# Working through a nanobody interface with FabZ

The target is the 3-hydroxyacyl-[acyl-carrier-protein] dehydratase FabZ from the PVC group.

Target sequence: MRKEIDALLKNFVSDGDAASAELAFPAGFSGFQGHFPEQPVLPGVCQLTLAMVMADRMCGKRMKMGAATNAKFVAMVVPDQPLEIKCTLADGTLSASLTSKGERVGQFKLKVEHA

Starting nanobody, numbered sequentially rather than by an antibody scheme: QVQLVESGGGLVQAGGSLRLSCAASGSVSGLAQMGWYRQAPGKQREVVATSYRGIPTEYADSVKGRFTISRDNDKNTVDLQMNNLKPEDTADYYCRAVGPGGYLDFPDYWGQGTQVTVSS

Predicted structure:
Amino acid sequence: MRKEIDALLKNFVSDGDAASAELAFPAGFSGFQGHFPEQPVLPGVCQLTLAMVMADRMCGKRMKMGAATNAKFVAMVVPDQPLEIKCTLADGTLSASLTSKGERVGQFKLKVEHA
Amino acid sequence: QVQLVESGGGLVQAGGSLRLSCAASGSVSGLAQMGWYRQAPGKQREVVATSYRGIPTEYADSVKGRFTISRDNDKNTVDLQMNNLKPEDTADYYCRAVGPGGYLDFPDYWGQGTQVTVSS
């Protein structure tokens, strides 16, 4: 799944302990399969996986996902919805904020560990 | 393209100290890793220390407690403070940087190396 999500990223930038990127999940994204086809909504685990793709790029290698904390999934994510993810990584904790057109979609923290 | 220039190598007595420095230039925005590798004669190149963004530094077991890596992201430099040097630390030391990439295809860059000789 990380490979599929990484291929969706546009305009990735990383500076200091921060990074950002833009994306949209197409209707054919694997995270929409096997659920109610009339109402495809991105599972919250796919937002966590997106954040780990950001961590992998920030660290220059595959990282291990640790515990998720303070997860708030505020809005549903549907196919082709434009998204922006912003991350900071400090002391092994990735703080992630996902927005769509300036509106909050999700916010959470992940532990990021060497694999 | 990223260019790395090492400095600070030389001859030192066992128990002594050296500080290596590496400066990165070129397309240095967003470098994910900076670190130090070494190669002793007849041996394979091995990691000494790697500095990451926002996660703990990794050190080779043989240098823990004696070597300290420090990175300045504004200047794009990485230094290696080497204390309590031993003859087995004798090697060519190479700076490495890892640029941004995608899906485990991260370009890496190497310096030309600086020699460290520790005499007993």

Every structure and binding outcome here is a computational prediction, and none comes from an assay.

## The CDR3 and CDR2 contact patches

Problem 1. Binder CDR3 takes the mutations P100Q and Y103L. P100 has no stable partner, while Y103 rests against target R2, K3 and D6 and hydrogen-bonds through its backbone to D6. How does this step fare?

Solution. The variant is a far poorer predicted binder, so the starting design remains the running best. It cannot be placed reliably on the target, leaving the cause unclear.

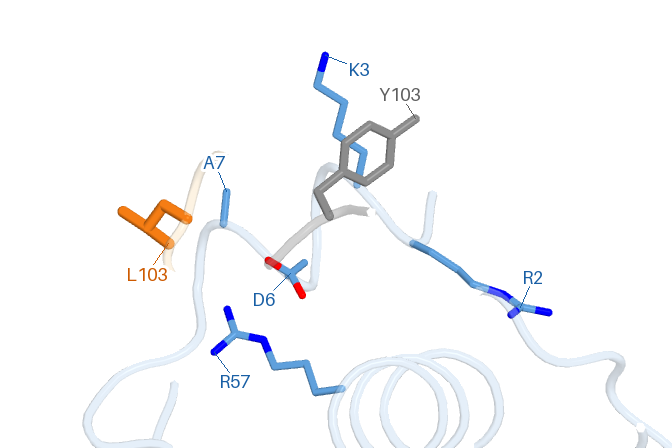
Y103L overlaid on the earlier pose, with the old side chain gray, the new one orange and target residues, including R2, K3 and D6, blue. Throughout, dashed lines are the polar contacts of just the one model drawn; a bond that most other predictions lack is treated as absent in the text.

Problem 2. Binder I55 in CDR2 touches target C59, M63, L89 and H114, and binder L104 in CDR3 lies against target R62. What do I55M and L104D do?

Solution. The modelled interface improves, and both mutations enter the running best. M55 gives up target C59, keeps its other partners and adds G92, V112 and E113. D104 forms a salt bridge with target R62. A longer, flexible side chain plausibly suits the first patch and a negative charge suits the arginine, though their contributions are not separated.

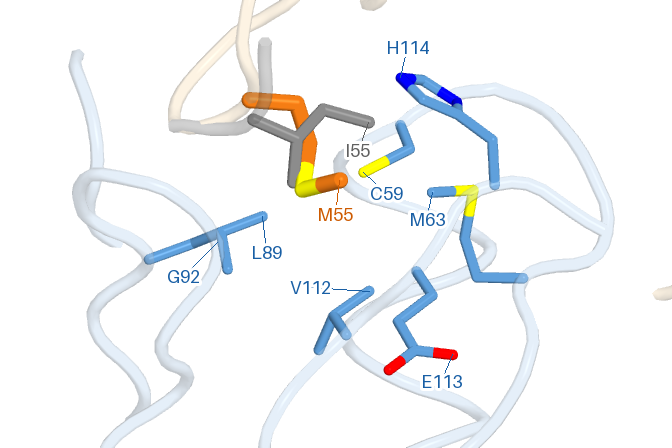
I55M among target M63, L89, V112 and H114.

Problem 3. Binder Y52 hydrogen-bonds to target K61 and leans on K61 and H114. Binder G54 makes backbone-to-backbone hydrogen bonds with target D91 and G92. What follows from Y52R and G54D?

Solution. The pair is predicted to be very harmful and is dropped. No dependable binding geometry emerges. Either mutation could bring like charges together: arginine near target K61, or aspartate near target D91.

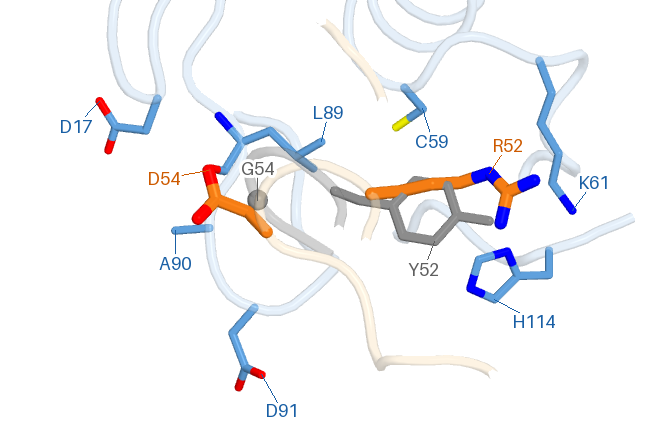
Y52R and G54D with target K61, D91 and H114.

Problem 4. Binder G102 grazes target D6 and R57, while binder Y103 now contacts target R2, K3, D6 and R62. How do G102L and Y103L compare with the running best?

Solution. They give a better predicted binder and are carried forward. L102 still only grazes the same residues. L103 sits against target R2, D6 and D56, with a backbone hydrogen bond to D6. Binder G101 loses its backbone bond to target R57, and binder F106 leaves target D56. Leucine may fit this helical surface better than tyrosine, but the gain belongs to the pair.

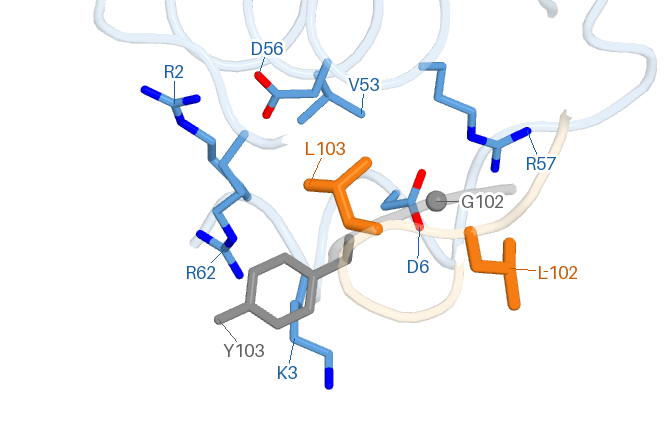
G102L and Y103L beside target R2, D6, D56 and R57.

Problem 5. Binder P100 has no lasting contact, and binder G101 only brushes target R57. What happens with P100Q and G101L?

Solution. The modelled interface deteriorates sharply, and the running best stands. Q100 reaches target F12 and R57 and hydrogen-bonds to S14 and the M58 backbone, while the L101 backbone bonds to target R57. However, binder L103 trades target R2 and D56 for A7, and binder D104 loses its salt bridge. The new contacts seem to draw CDR3 away from more valuable ones.

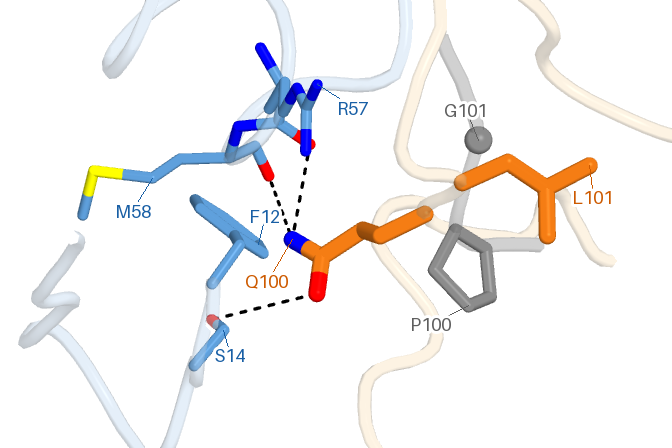
P100Q and G101L with target F12, S14, R57 and M58.

## CDR2 beside target K61 and H114

Problem 6. Y52H changes the binder ring that meets target K61 and H114, and G101L replaces the glycine skimming target R57. What is the effect?

Solution. Predicted binding is much poorer, and neither mutation stays. The complex is too uncertain to interpret. Histidine may lack tyrosine's reach, but G101L could also be responsible.

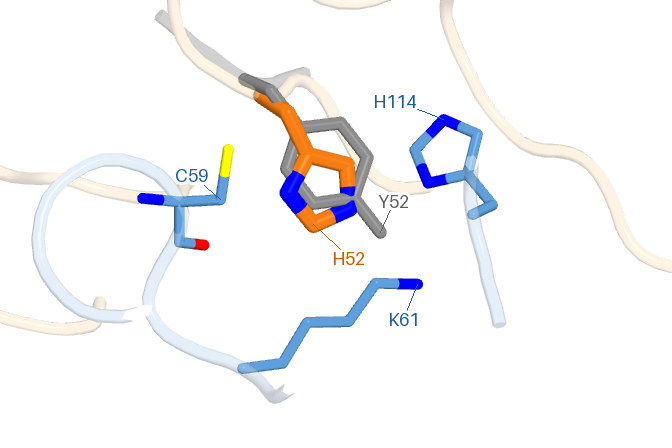
Y52H near target C59, K61 and H114.

Problem 7. Binder M55 contacts target M63, L89, G92 and V112 through H114. Binder E58 forms a salt bridge with target K61 and touches H114. Where do M55N and E58Q lead?

Solution. This step is predicted to be strongly harmful and is discarded. With no trustworthy pose, chemistry offers only suggestions: asparagine is short and polar for a partly hydrophobic patch, and glutamine lacks the charge for a salt bridge.

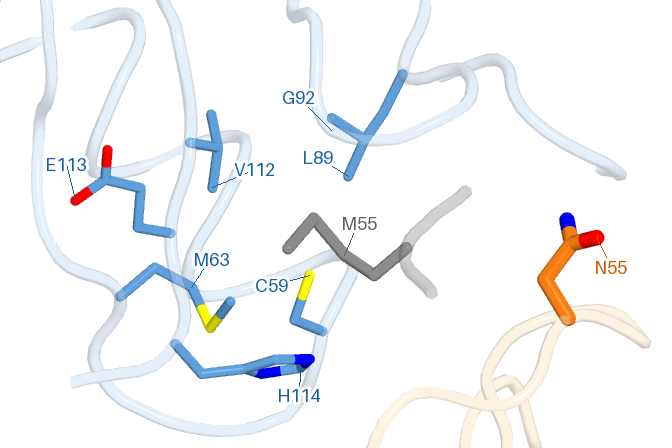
M55N overlaid on the earlier pose, among target M63, L89 and V112.

## CDR3 around target R57 and R62

Problem 8. Binder V28 in CDR1 has no regular partner, and binder L102 lightly touches target D6 and R57. What comes of V28I and L102G?

Solution. The result is a poorer predicted binder, so V28 and L102 stay. Neither position changes its contacts. Binder R53 gains target G16, but binder V98 leaves target G60 and binder D104 loses its salt bridge. L102 might support the loop's shape indirectly, although an effect of V28I cannot be excluded.

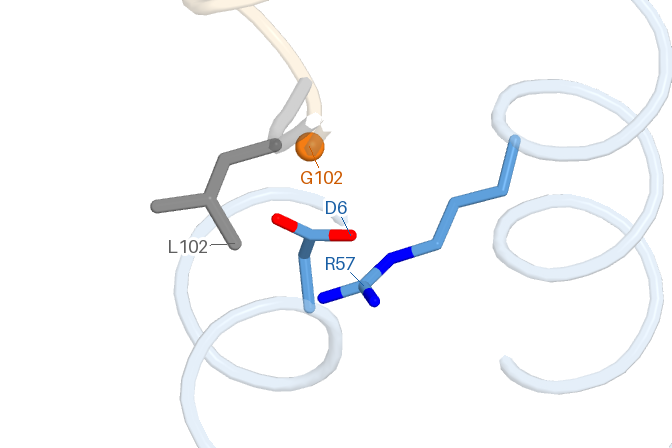
L102G beside target D6 and R57.

Problem 9. Binder G101 scarcely meets target R57, while binder D104 pairs with target R62. How do G101P and D104T perform?

Solution. The modelled interface deteriorates greatly, and both are rejected. P101 touches target F12, and T104 merely brushes target D6. Binder V98 loses target G60, and binder L103 loses target R2 and its backbone bond to D6. Removing the charge, constraining the loop, or both may be responsible.

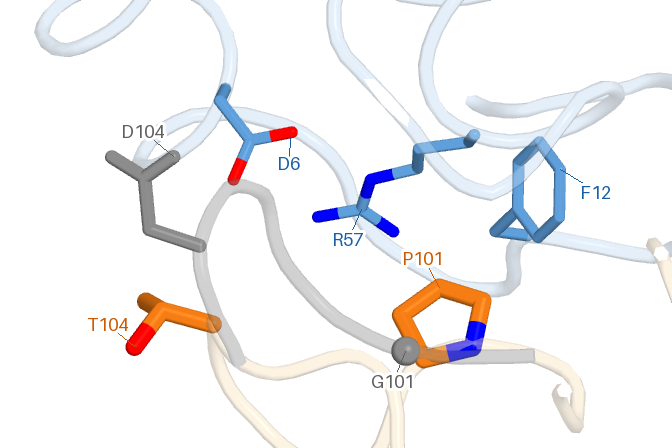
G101P and D104T near target D6, F12 and R57, with the old binder overlaid on the new pose.

Problem 10. Binder V98 rests on target G60, and binder D104 bridges to target R62. What do V98L and D104W bring?

Solution. They make a much poorer predicted binder and are not kept. L98 retains target G60, and W104 lies against target K3 and R62. Binder L103 loses target R2, and binder F106 loses target K61. Added bulk apparently does not make up for the charge pair.

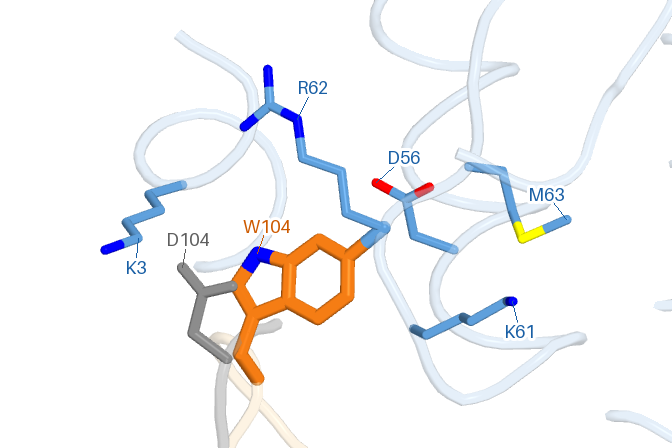
D104W with target K3, K61 and R62.

Problem 11. Binder P100 lacks a consistent contact, while binder L103 meets target R2, D6 and D56. What is the verdict on P100A with L103Y?

Solution. The combination is predicted to be very harmful, leaving the running best unchanged. A100 grazes target R57. Y103 contacts target R2, K3 and D6 and keeps the backbone bond, and binder F106 regains target D56. Binder D104 loses its salt bridge, which may explain the decline. Since tyrosine coexists with that bridge in step 2, it need not be the sole cause.

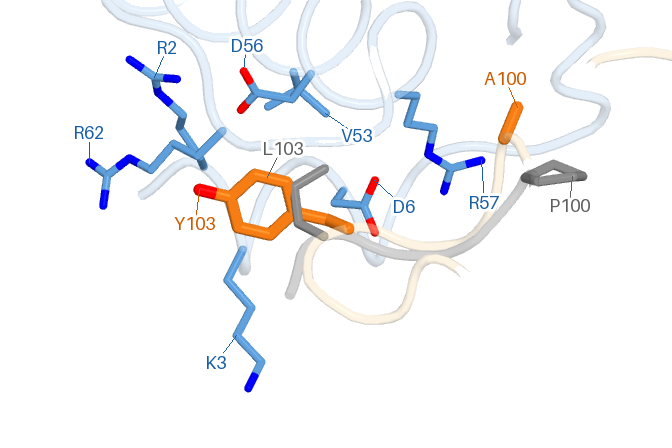
P100A and L103Y with target R2, K3, D6 and R57.

## The CDRs along the target's loops and helices

Problem 12. Binder Y52 engages target K61 and H114, and binder D104 pairs with target R62. How do Y52Q and D104Y turn out?

Solution. The modelled interface deteriorates severely, so neither is adopted. Q52 hydrogen-bonds to target H114 and the C59 backbone. Y104 spreads over target R2, K3, D6, D56 and R62, hydrogen-bonding to D56. Despite further gains nearby, the salt bridges to target K61 and R62 disappear, as do hydrogen bonds from binder Q33 to target G60 and binder P56 to target H114. These losses probably outweigh the additions.

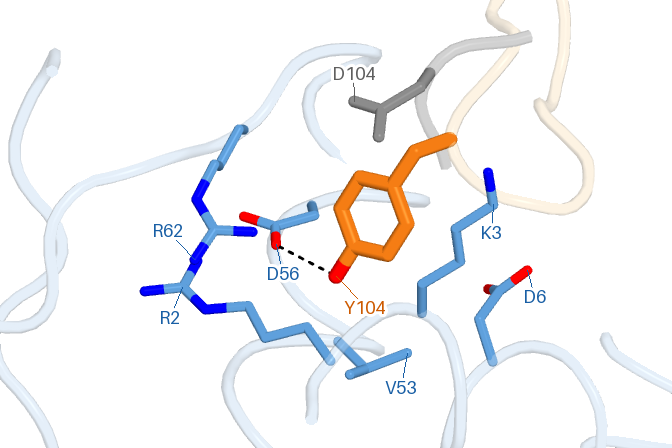
D104Y among target R2, K3, D6, D56 and R62.

Problem 13. Through its backbone, binder G54 bonds to target D91 and G92, as binder P56 does to target H114. What results from G54D and P56L?

Solution. A far poorer predicted binder results, and it is set aside. Its placement is unresolved. Glycine permits unusual backbone angles and proline restricts motion, so replacing them may disturb the shape that aligns these bonds.

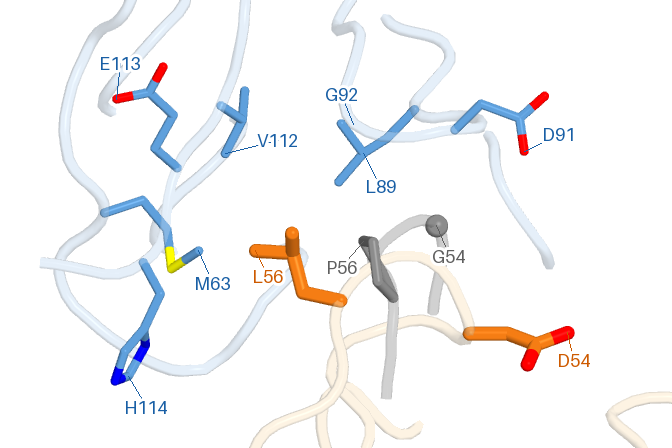
G54D and P56L near target D91, G92 and H114.

Problem 14. Binder A32 in CDR1 touches target C59, and binder F106 covers target R57, G60 and K61. What do A32P and F106L change?

Solution. They are predicted to be harmful, and the running best holds. P32 adds target G60, while L106 retains only G60. Among other shifts, binder D104 switches its salt bridge from target R62 to K3. Leucine may cover this surface less well than the ring, though the proline could also contribute.

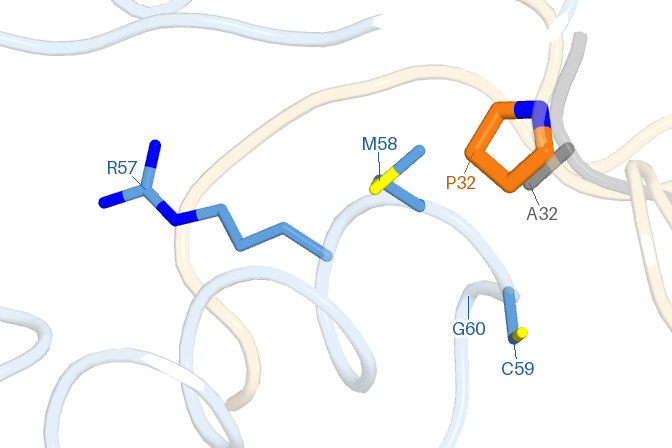
A32P beside target C59 and G60.

Problem 15. Binder Y52 lies against target K61 and H114, and binder L103 against target R2, D6 and D56. How does the design respond to Y52G and L103R?

Solution. It becomes a much poorer predicted binder, and both mutations are dropped. No convincing arrangement is found. Glycine removes the ring and its hydroxyl, a plausible cost. Arginine would face both positive and negative target residues, so its effect is unclear.

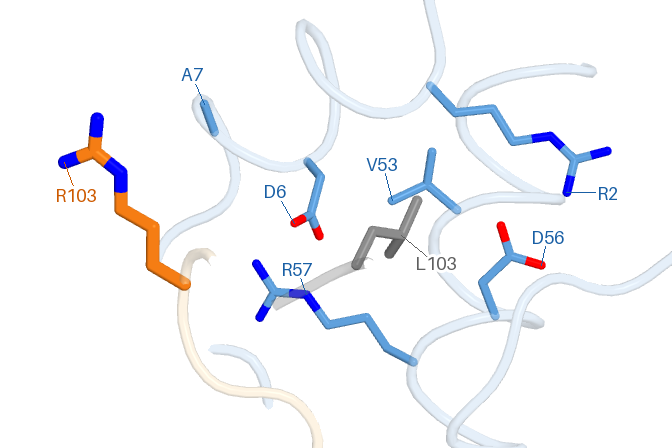
L103R overlaid on the earlier pose, near target R2, D6 and D56.

Problem 16. Binder G101 makes slight contact with target R57, and binder D104 bridges to target R62. What about G101Q with D104K?

Solution. The modelled interface deteriorates badly, and the step is abandoned. Q101 still only skims target R57, and K104 finds no stable partner. Binder V98 and L103 lose the same contacts as in step 9. Lysine cannot restore the bridge and may be repelled by target R62 and K3.

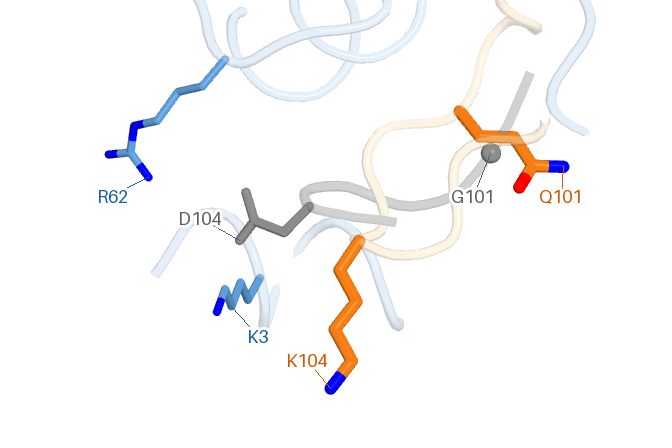
G101Q and D104K with target K3 and R62.

Problem 17. D104E lengthens the binder acid paired with target R62, and F106Y adds a hydroxyl to the ring over target R57, G60 and K61. Which way does this step go?

Solution. It is predicted to be highly harmful and is not retained. Y106 keeps its partners, adds target D56 and hydrogen-bonds to the D56 and R57 backbones. However, E104 has no lasting contact, and binder V98 leaves target G60. The bridge may depend on aspartate's length, or the tyrosine may shift the loop.

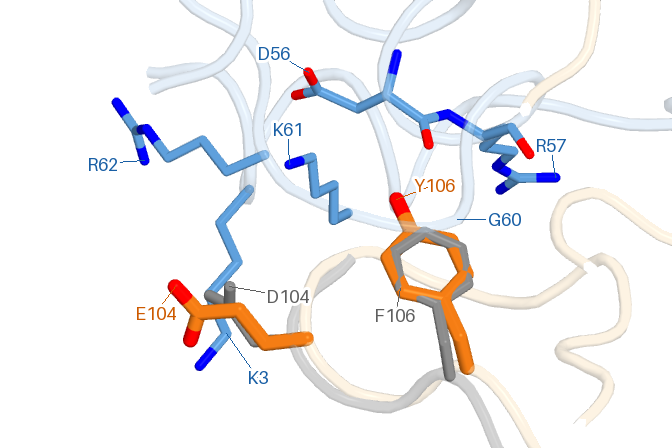
D104E and F106Y near target D56, R57 and R62.

Problem 18. Y52F removes the hydroxyl from the binder residue that hydrogen-bonds to target K61 and touches H114. G101L enlarges the residue brushing target R57. How does the pair fare?

Solution. The variant is a far poorer predicted binder, and the running best stays. It has no reliable pose. The hydroxyl may matter, but G101L also appears in steps 5 and 6, so the blame cannot be assigned.

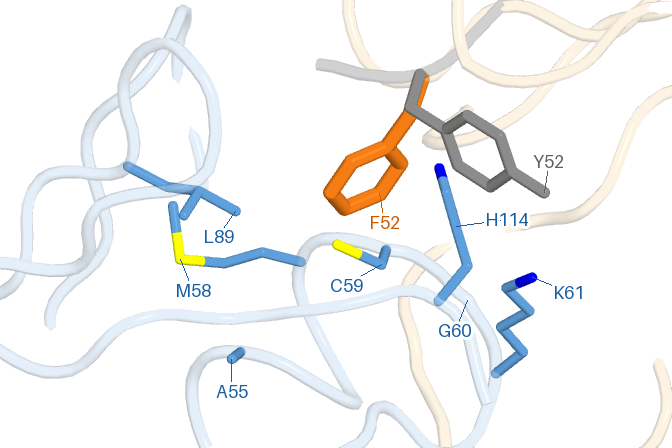
Y52F overlaid on the earlier pose, beside target C59, K61 and H114.

## What FabZ wants from a binder

The overall best design carries I55M, G102L, Y103L and L104D. It is a better predicted binder than the start, with a confidently modelled interface.

Final sequence: QVQLVESGGGLVQAGGSLRLSCAASGSVSGLAQMGWYRQAPGKQREVVATSYRGMPTEYADSVKGRFTISRDNDKNTVDLQMNNLKPEDTADYYCRAVGPGLLDDFPDYWGQGTQVTVSS

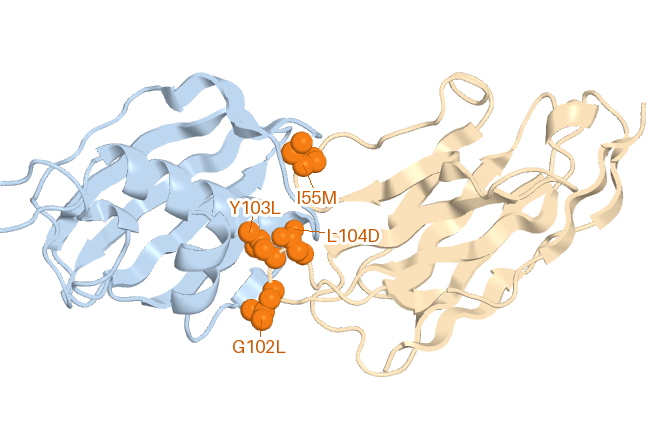
The final complex, with the target pale blue, the binder pale orange and side chains that differ from the start as orange spheres.

In CDR2, the predictions favor a long, flexible hydrophobic residue, M55, against target M63, L89 and V112. They retain binder Y52 and E58, a hydrogen-bonding ring and an acid, beside target K61 and H114, with binder G54 and P56 supplying backbone bonds. In CDR1, small A32 touches target C59, and polar Q33 bonds to the backbone of target C59 and G60.

In CDR3, they favor leucines at 102 and 103, a short acid at 104 facing target R62, V98 against target G60, and aromatic F106 across target R57, G60 and K61.

They disfavor the tested replacements of binder Y52, G54, P100, G101 and D104, and extra contacts gained at the expense of the salt bridge to target R62. Because every step changes two residues, these preferences for individual positions remain inferences.